The target was a type II toxin-antitoxin system PemK/MazF family toxin.

Target sequence: MAEKSPKISPYVPNQQDIIYIDFNPSVGHEIRKRRPALVLSNQGYSRMTHLVVVAPITHAMNNSLRESGFLIRVNNDKIDGFVNPLQFFTYDFQSHHAEFVSVLDTPSFVRAKQTITDILN

Starting binder sequence: SEPRRMLKIMLDQMEKFFAAGIQYGNIEDLKRALIRLLDPLKGNPAAKEAIRRVKKAKRVSELIEILQDFFRAS

A model of the two together, with the target as the first chain:
Amino acid sequence: MAEKSPKISPYVPNQQDIIYIDFNPSVGHEIRKRRPALVLSNQGYSRMTHLVVVAPITHAMNNSLRESGFLIRVNNDKIDGFVNPLQFFTYDFQSHHAEFVSVLDTPSFVRAKQTITDILN
Amino acid sequence: SEPRRMLKIMLDQMEKFFAAGIQYGNIEDLKRALIRLLDPLKGNPAAKEAIRRVKKAKRVSELIEILQDFFRAS
């Protein structure tokens, strides 16, 4: 698989990309958090809607979540953390400053996609 | 049409996410996306009405209802 999203200006998130993106504050008017995330949506969706659906990549949270077996480890040259496929968000990728980082390995992406498919069925 | 097809995909997504308790990150992002897709369709009175309602909506549940009404009327 090609590691690089196409060089189309501006960047449009592609499925399986790992990006940095500004997450909204969880409560009130707190400062946005810029964190890595896995892109779940396909590029055509993003091009037409300007939205991206992302699963956050976080450091290990609490014991029950970590031990659930749903988290997917990401450890590459640029990102070390866990994809949480049980929690995902939809943002406008331009206003939230999406920035391409890398492409997640295909086996890990397949696991993430399967978990999400199981939840949504 | 392509915008109409994408609106249907978005409605299905919104219904599934809402039923599962999955949040949209920012309702204004969602509203802008819906207006972007409805705008090419506003030769249809149902799309014009949907745009009017989307601009005033405050909740994802309202947006779901607006799209359901749009598809029933068109």

All structures and binding effects described here were computed, and none was measured.

The first design put glutamine in place of both Met6 and Tyr24 of the binder, and was predicted to weaken binding. Met6, in the first helix, had packed against the target's Tyr45, Met48 and Thr49, and Tyr24, in the following loop, against its Thr90. No reliable bound arrangement emerged, so the starting design remained the incumbent.

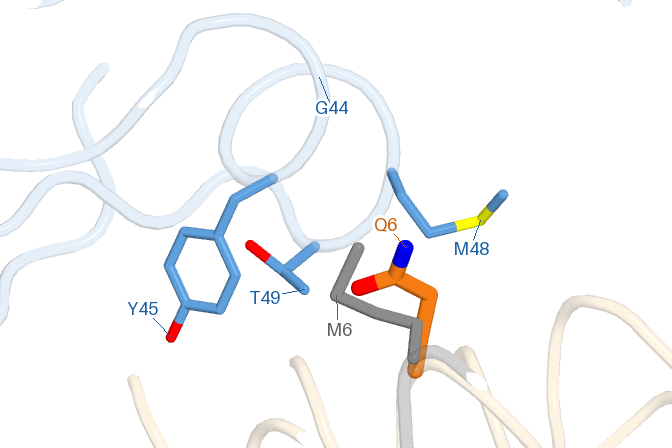
Glutamine in place of Met6 beside Tyr45, Met48 and Thr49, with the old side chain gray, the new one orange and target residues blue. In every panel, a dashed line is a polar contact in that particular model; the text goes by what most predictions agree on, which may be fewer bonds.

Glutamine in place of Tyr24 alone was predicted to be helpful and became the incumbent. Gln24 only grazed the target's Thr90, but the binder's Arg32 gained a salt bridge to the target's Asp92, which may explain the improvement. The earlier loss therefore pointed to position 6, where a polar amide probably suited the largely nonpolar patch less well than methionine.

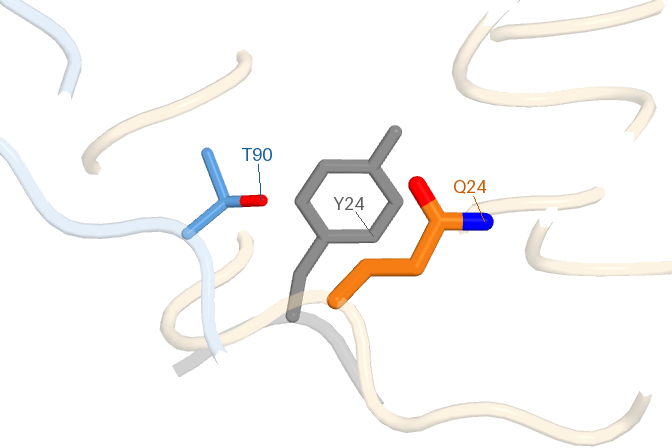
Glutamine in place of Tyr24, near the target's Thr90.

With tryptophan in place of Glu2 and phenylalanine in place of Pro3, computed binding went down sharply. At the start of the first helix, Glu2 had rested on the target's Met48 and Pro3 had brushed it. The two large rings may have crowded this spot, but the design gave no dependable pose to show it.

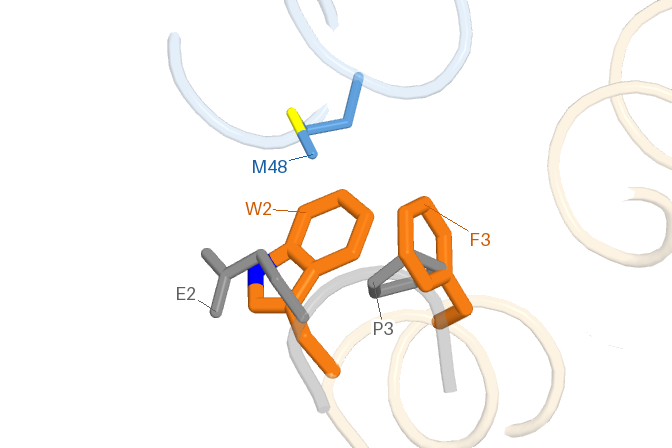
Tryptophan and phenylalanine in place of Glu2 and Pro3, with the target's Met48.

Tyrosine in place of Pro3, with histidine in place of Ala33, was predicted to be very harmful. Ala33, in the second helix, had fitted against the target's Thr49 and Leu51, where there may be room for little more than a methyl group. The variant could not be placed with confidence, and either substitution could have been responsible.

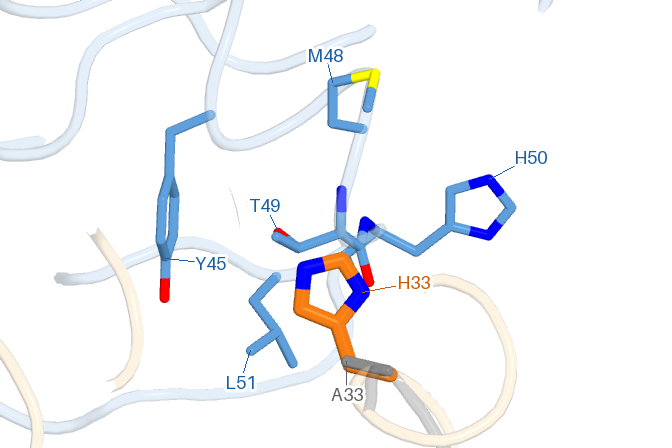
Histidine in place of Ala33, laid onto the earlier pose near the target's Thr49, His50 and Leu51.

Valine in place of Ile22 and asparagine in place of Gly25 were together predicted to destabilize the complex. Val22 still packed on the target's Phe88. Whereas Gly25 had skimmed the target's Thr90 and Tyr91, Asn25 hydrogen-bonded to its Asn24 and Pro25 backbone, and the binder's Asn26 reached the Thr90 backbone. These added bonds did not explain the loss; replacing glycine may have strained the loop.

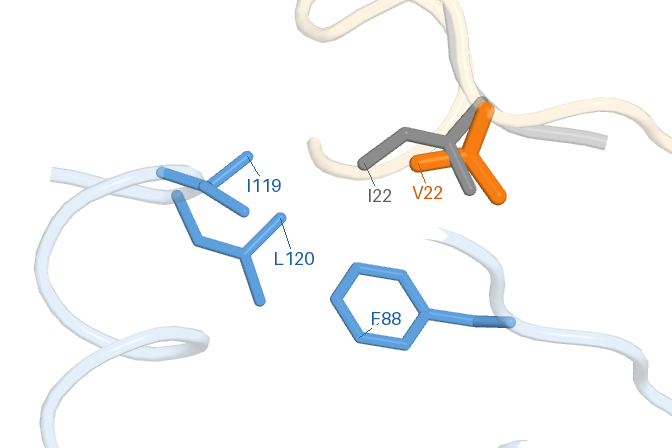
Valine in place of Ile22, with the target's Phe88, Ile119 and Leu120.

Tyrosine in place of Arg36 was predicted to weaken binding. From the second helix, the arginine had both lain against the target's His50 and hydrogen-bonded to it, while the tyrosine made only glancing contact with Met48. A long, flexible hydrogen-bond donor apparently suited this edge better than a rigid ring.

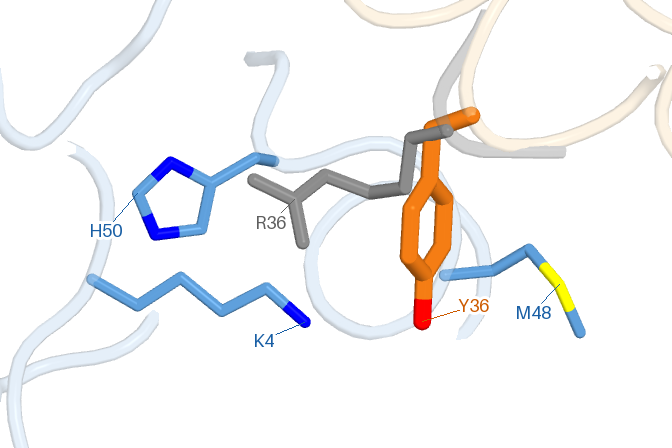
Tyrosine in place of Arg36, with the target's Met48 and His50.

Lysine in place of Ile22, with serine in place of Leu30, was predicted to be harmless, and the incumbent stayed. Position 22 moved from the target's Phe88 to its Leu86 and Gln87, and Ser30 largely gave up leucine's packing on Thr90. The binder's Arg32 lost its salt bridge, but its Met10 gained contact with the target's Tyr45, and Arg36 traded its His50 bond for bonds to the Met48 and Thr49 backbone. Gains and losses seemed to cancel.

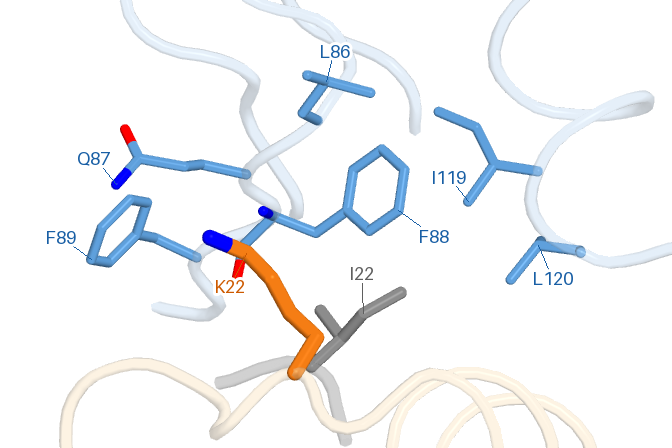
Lysine in place of Ile22, near the target's Leu86, Gln87 and Phe88.

Computed binding fell steeply with methionine in place of Ala33 and phenylalanine in place of Arg36. No credible pose was found. The design both enlarged the small residue facing the target's Thr49 and Leu51 and removed the donor to His50, so the blame could not be divided.

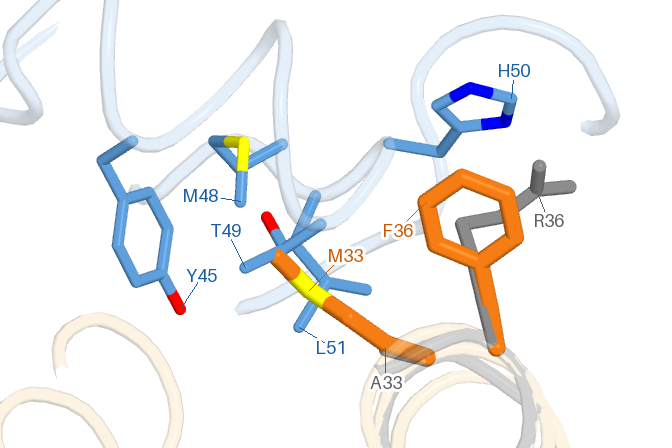
Methionine and phenylalanine in place of Ala33 and Arg36, laid onto the earlier pose near the target's Thr49, His50 and Leu51.

Arginine in place of Asp29 was predicted to destabilize the complex severely. The aspartate, in the second helix, had nestled against the target's Tyr91 and Asp92, hydrogen-bonding to the Asp92 backbone and to His96. Although the new binding mode was uncertain, a long, positive donor was probably a poor substitute for a short acceptor in this niche.

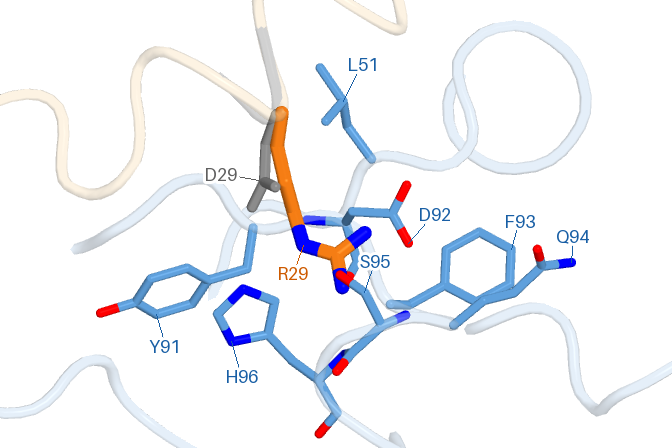
Arginine in place of Asp29, laid onto the earlier pose near the target's Tyr91, Asp92 and His96.

Histidine in place of Gln24 and methionine in place of Leu37 left computed binding about level, and neither was kept. His24, like the glutamine, scarcely met the target's Thr90. Met37, in the second helix, packed more fully than leucine on the target's Met48. Perhaps offsetting this, the binder's Gln13 and Phe17 lost their packing on Tyr45 and Leu120, respectively.

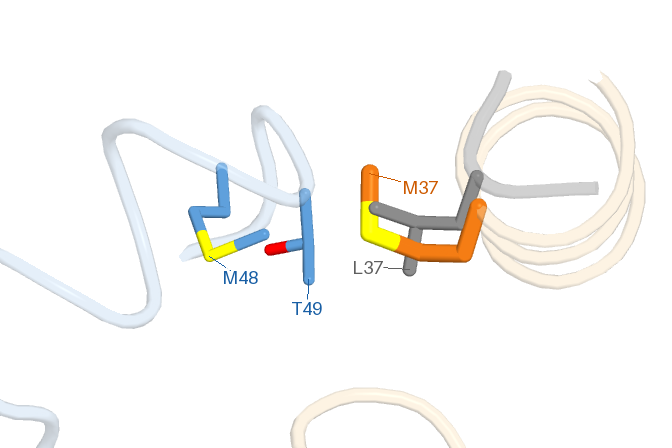
Methionine in place of Leu37, with the target's Met48 and Thr49.

Glutamate in place of Ala20, with threonine in place of Ile22, was predicted to be harmful. Position 20, late in the first helix, shifted its faint contact from the target's Leu120 to Ile119, and Thr22 loosened the hold on Phe88. The binder's Phe17 lost the target's Val53, although its Ile9 gained Tyr45. Two polar groups beside this hydrophobic patch were a plausible cost.

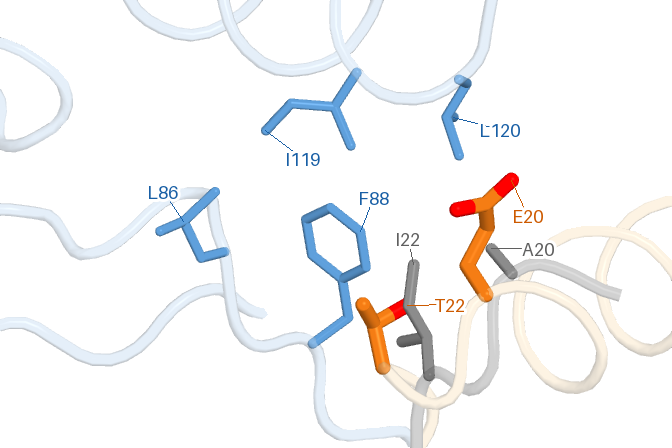
Glutamate and threonine in place of Ala20 and Ile22, with the target's Phe88, Ile119 and Leu120.

Lysine in place of Gln23 and serine in place of Asp29 lowered computed binding. The loop residue at 23 still packed on the target's Phe89. Ser29 kept the bond to the Asp92 backbone but lost the one to His96, which the binder's Asn26 took over. The binder's Ile9 also replaced Gln13 against the target's Tyr45. Serine may have filled aspartate's role only partly, though the lysine could have contributed.

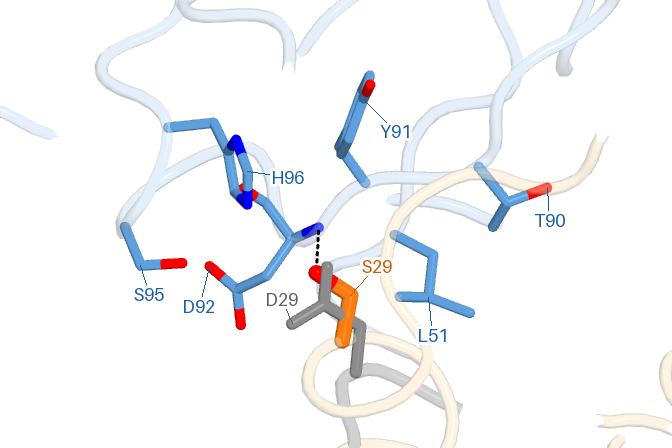
Serine in place of Asp29, with the target's Tyr91, Asp92 and His96.

Lysine in place of Arg5, with phenylalanine in place of Leu30, was predicted to strengthen binding, and this design became the incumbent. Neither residue at position 5, in the first helix, held a steady contact with the target. Phe30 kept leucine's packing on the target's Thr90 and added Leu51. The broader nonpolar surface was the likelier cause, although it was not tested alone.

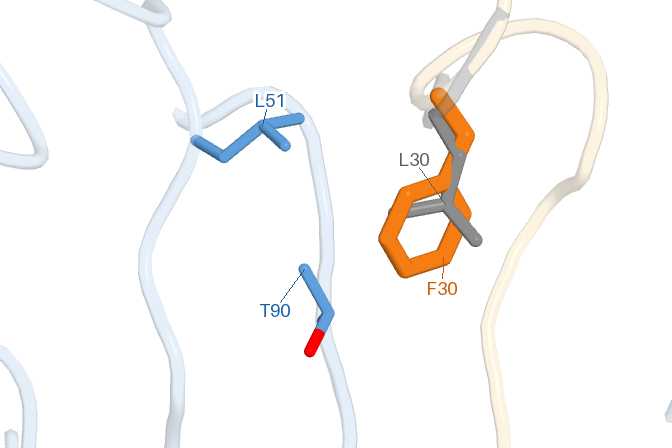
Phenylalanine in place of Leu30, with the target's Leu51 and Thr90.

With glycine in place of Gln23 and proline in place of Asn26, computed binding went up greatly, and both were carried forward. In the incumbent, Gln23 had packed on the target's Phe88 and hydrogen-bonded to Thr90. Gly23 bonded to both through its backbone, pairing with the Phe88 main chain, while the binder's Gln24 gave up its own backbone bond to Phe88 and its packing on Phe89. Pro26 packed on the target's Tyr91, which asparagine had only brushed. Glycine's freedom and proline's rigidity may together have settled the loop along the target's strand.

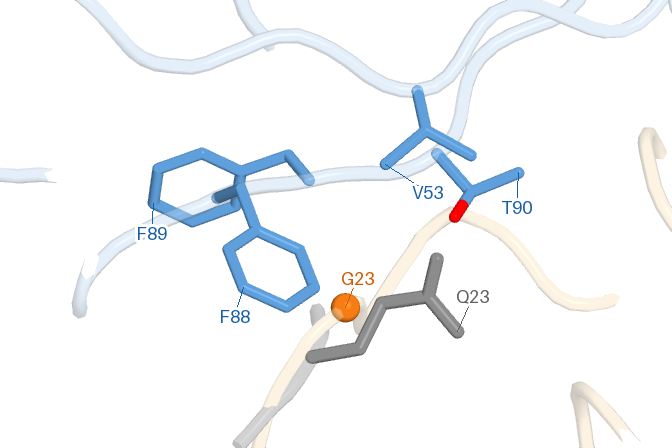
Glycine in place of Gln23, with the target's Phe88, Phe89 and Thr90.

Arginine in place of Gln13 and phenylalanine in place of Leu37 were predicted to weaken binding drastically. Gln13, in the first helix, had packed on and hydrogen-bonded to the target's Tyr45, and Leu37 had leaned on Met48. Both replacements were bulkier, but without a trustworthy pose, crowding at either site remained a guess.

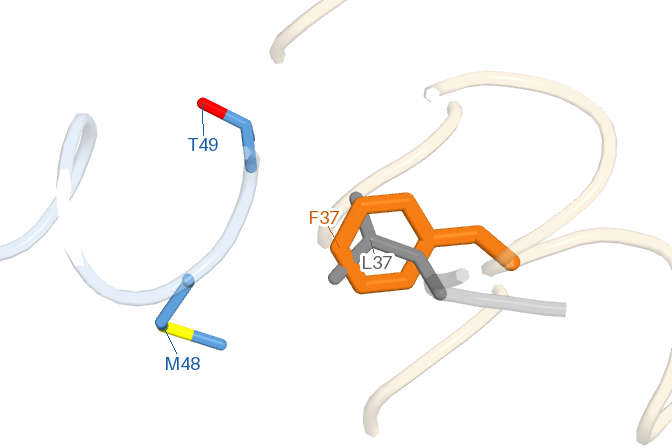
Phenylalanine in place of Leu37, with the target's Met48 and Thr49.

Alanine in place of Pro3 was predicted to be harmless and was not adopted. Both residues lay only lightly against the target's Met48, suggesting that the proline ring itself added little.

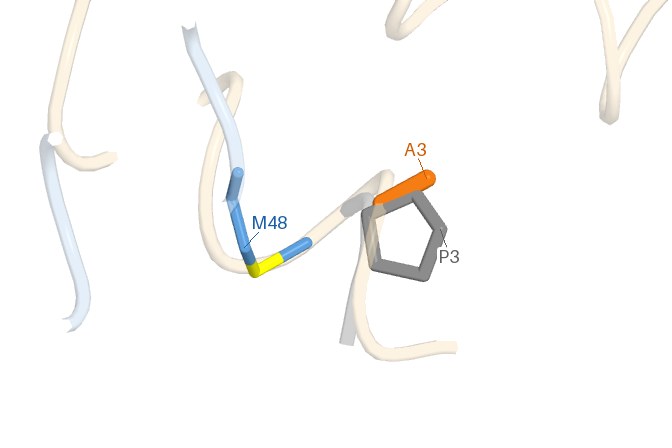
Alanine in place of Pro3, near the target's Met48.

Alanine in place of Gly23 was predicted to destabilize the complex. It packed on the target's Phe89, and the binder's Gln13 gained a hydrogen bond to Thr90, but glycine's backbone bonds to Phe88 and Thr90 disappeared. Even one methyl group seemed to disfavor the loop shape that made those bonds.

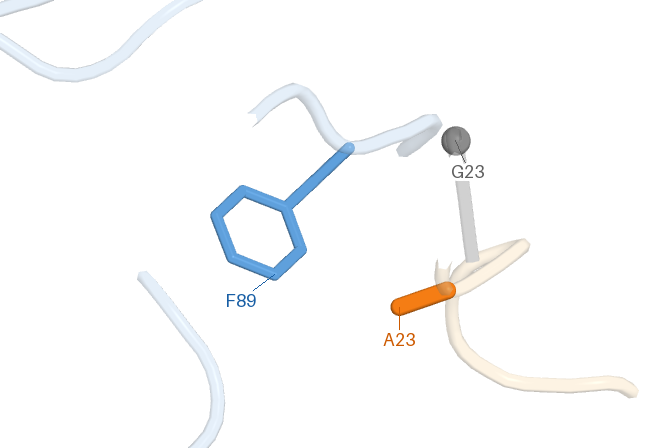
Alanine in place of Gly23 near the target's Phe89, with the old binder laid onto the new pose.

Lysine in place of Gly43 made little difference to computed binding, and the incumbent stood. This loop position after the second helix had no lasting contact with the target in either form.

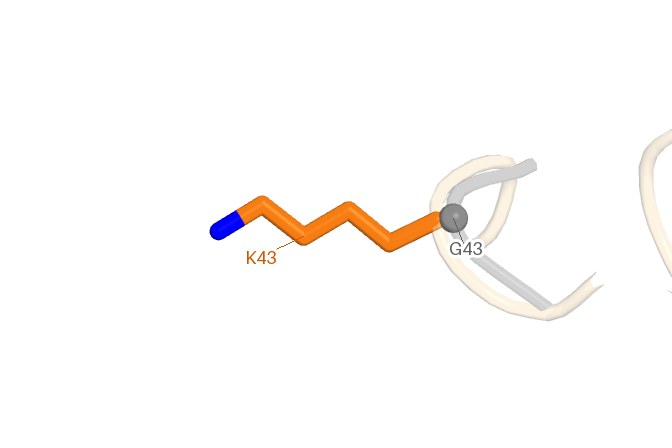
Lysine in place of Gly43, with no target residue close enough to draw.

Glutamine in place of Phe18, with arginine in place of Lys42, was predicted to be neutral and was not kept. These positions, in the first and second helices, made no steady target contact before or after.

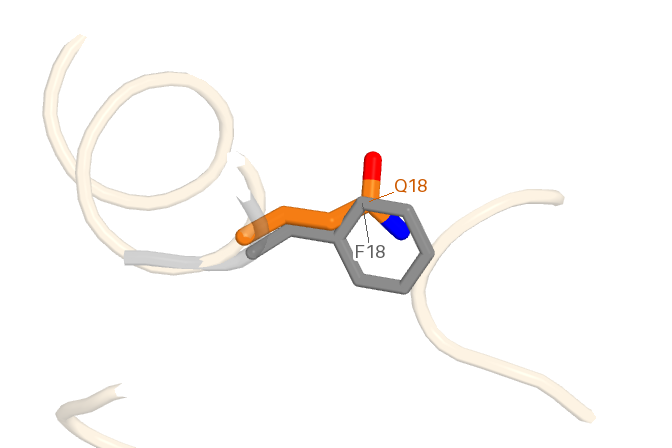
Glutamine in place of Phe18, with no target residue close enough to draw.

The best design overall carried Lys5, Gly23, Gln24, Pro26 and Phe30. It had a confidently modelled interface and was predicted to bind far better than the starting design.

Final binder sequence: SEPRKMLKIMLDQMEKFFAAGIGQGPIEDFKRALIRLLDPLKGNPAAKEAIRRVKKAKRVSELIEILQDFFRAS

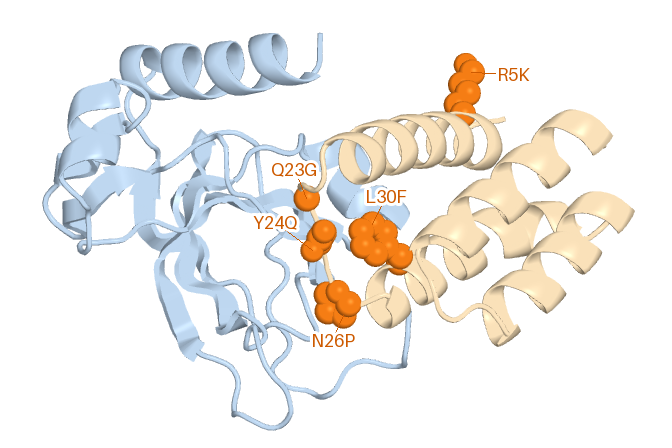
The final complex, with the target pale blue, the binder pale orange and side chains that differ from the start as orange spheres.

The predictions favored a binder that covered two largely nonpolar patches. On the first, the binder's Met6, Met10 and Leu37 packed around the target's Tyr45, Met48 and Thr49, with Gln13 hydrogen-bonding to Tyr45. On the second, its Phe17 and Ile22 covered Val53, Phe88 and Leu120. Toward the target's Leu51, the favored binder side chains were a small alanine at 33 and an aromatic ring at 30.

Along the target's Phe88 to Tyr91, the predictions favored backbone hydrogen bonds from the binder's loop, with glycine at 23, glutamine or histidine at 24 and proline packing at 26. The polar anchors were the binder's Asp29, a short acceptor for the Asp92 backbone and His96, its Arg32 opposite Asp92, and its Arg36 against His50.

The clearest things to avoid in the binder were arginine at 29, tyrosine at 36, alanine at 23 and glutamine at 6. Bulk at 2, 3, 13, 33 or 37, asparagine at 25, and glutamate at 20 with threonine at 22 were also disfavored, though only in paired substitutions. Changes at 18, 42 and 43, away from the interface, left predicted binding essentially unchanged.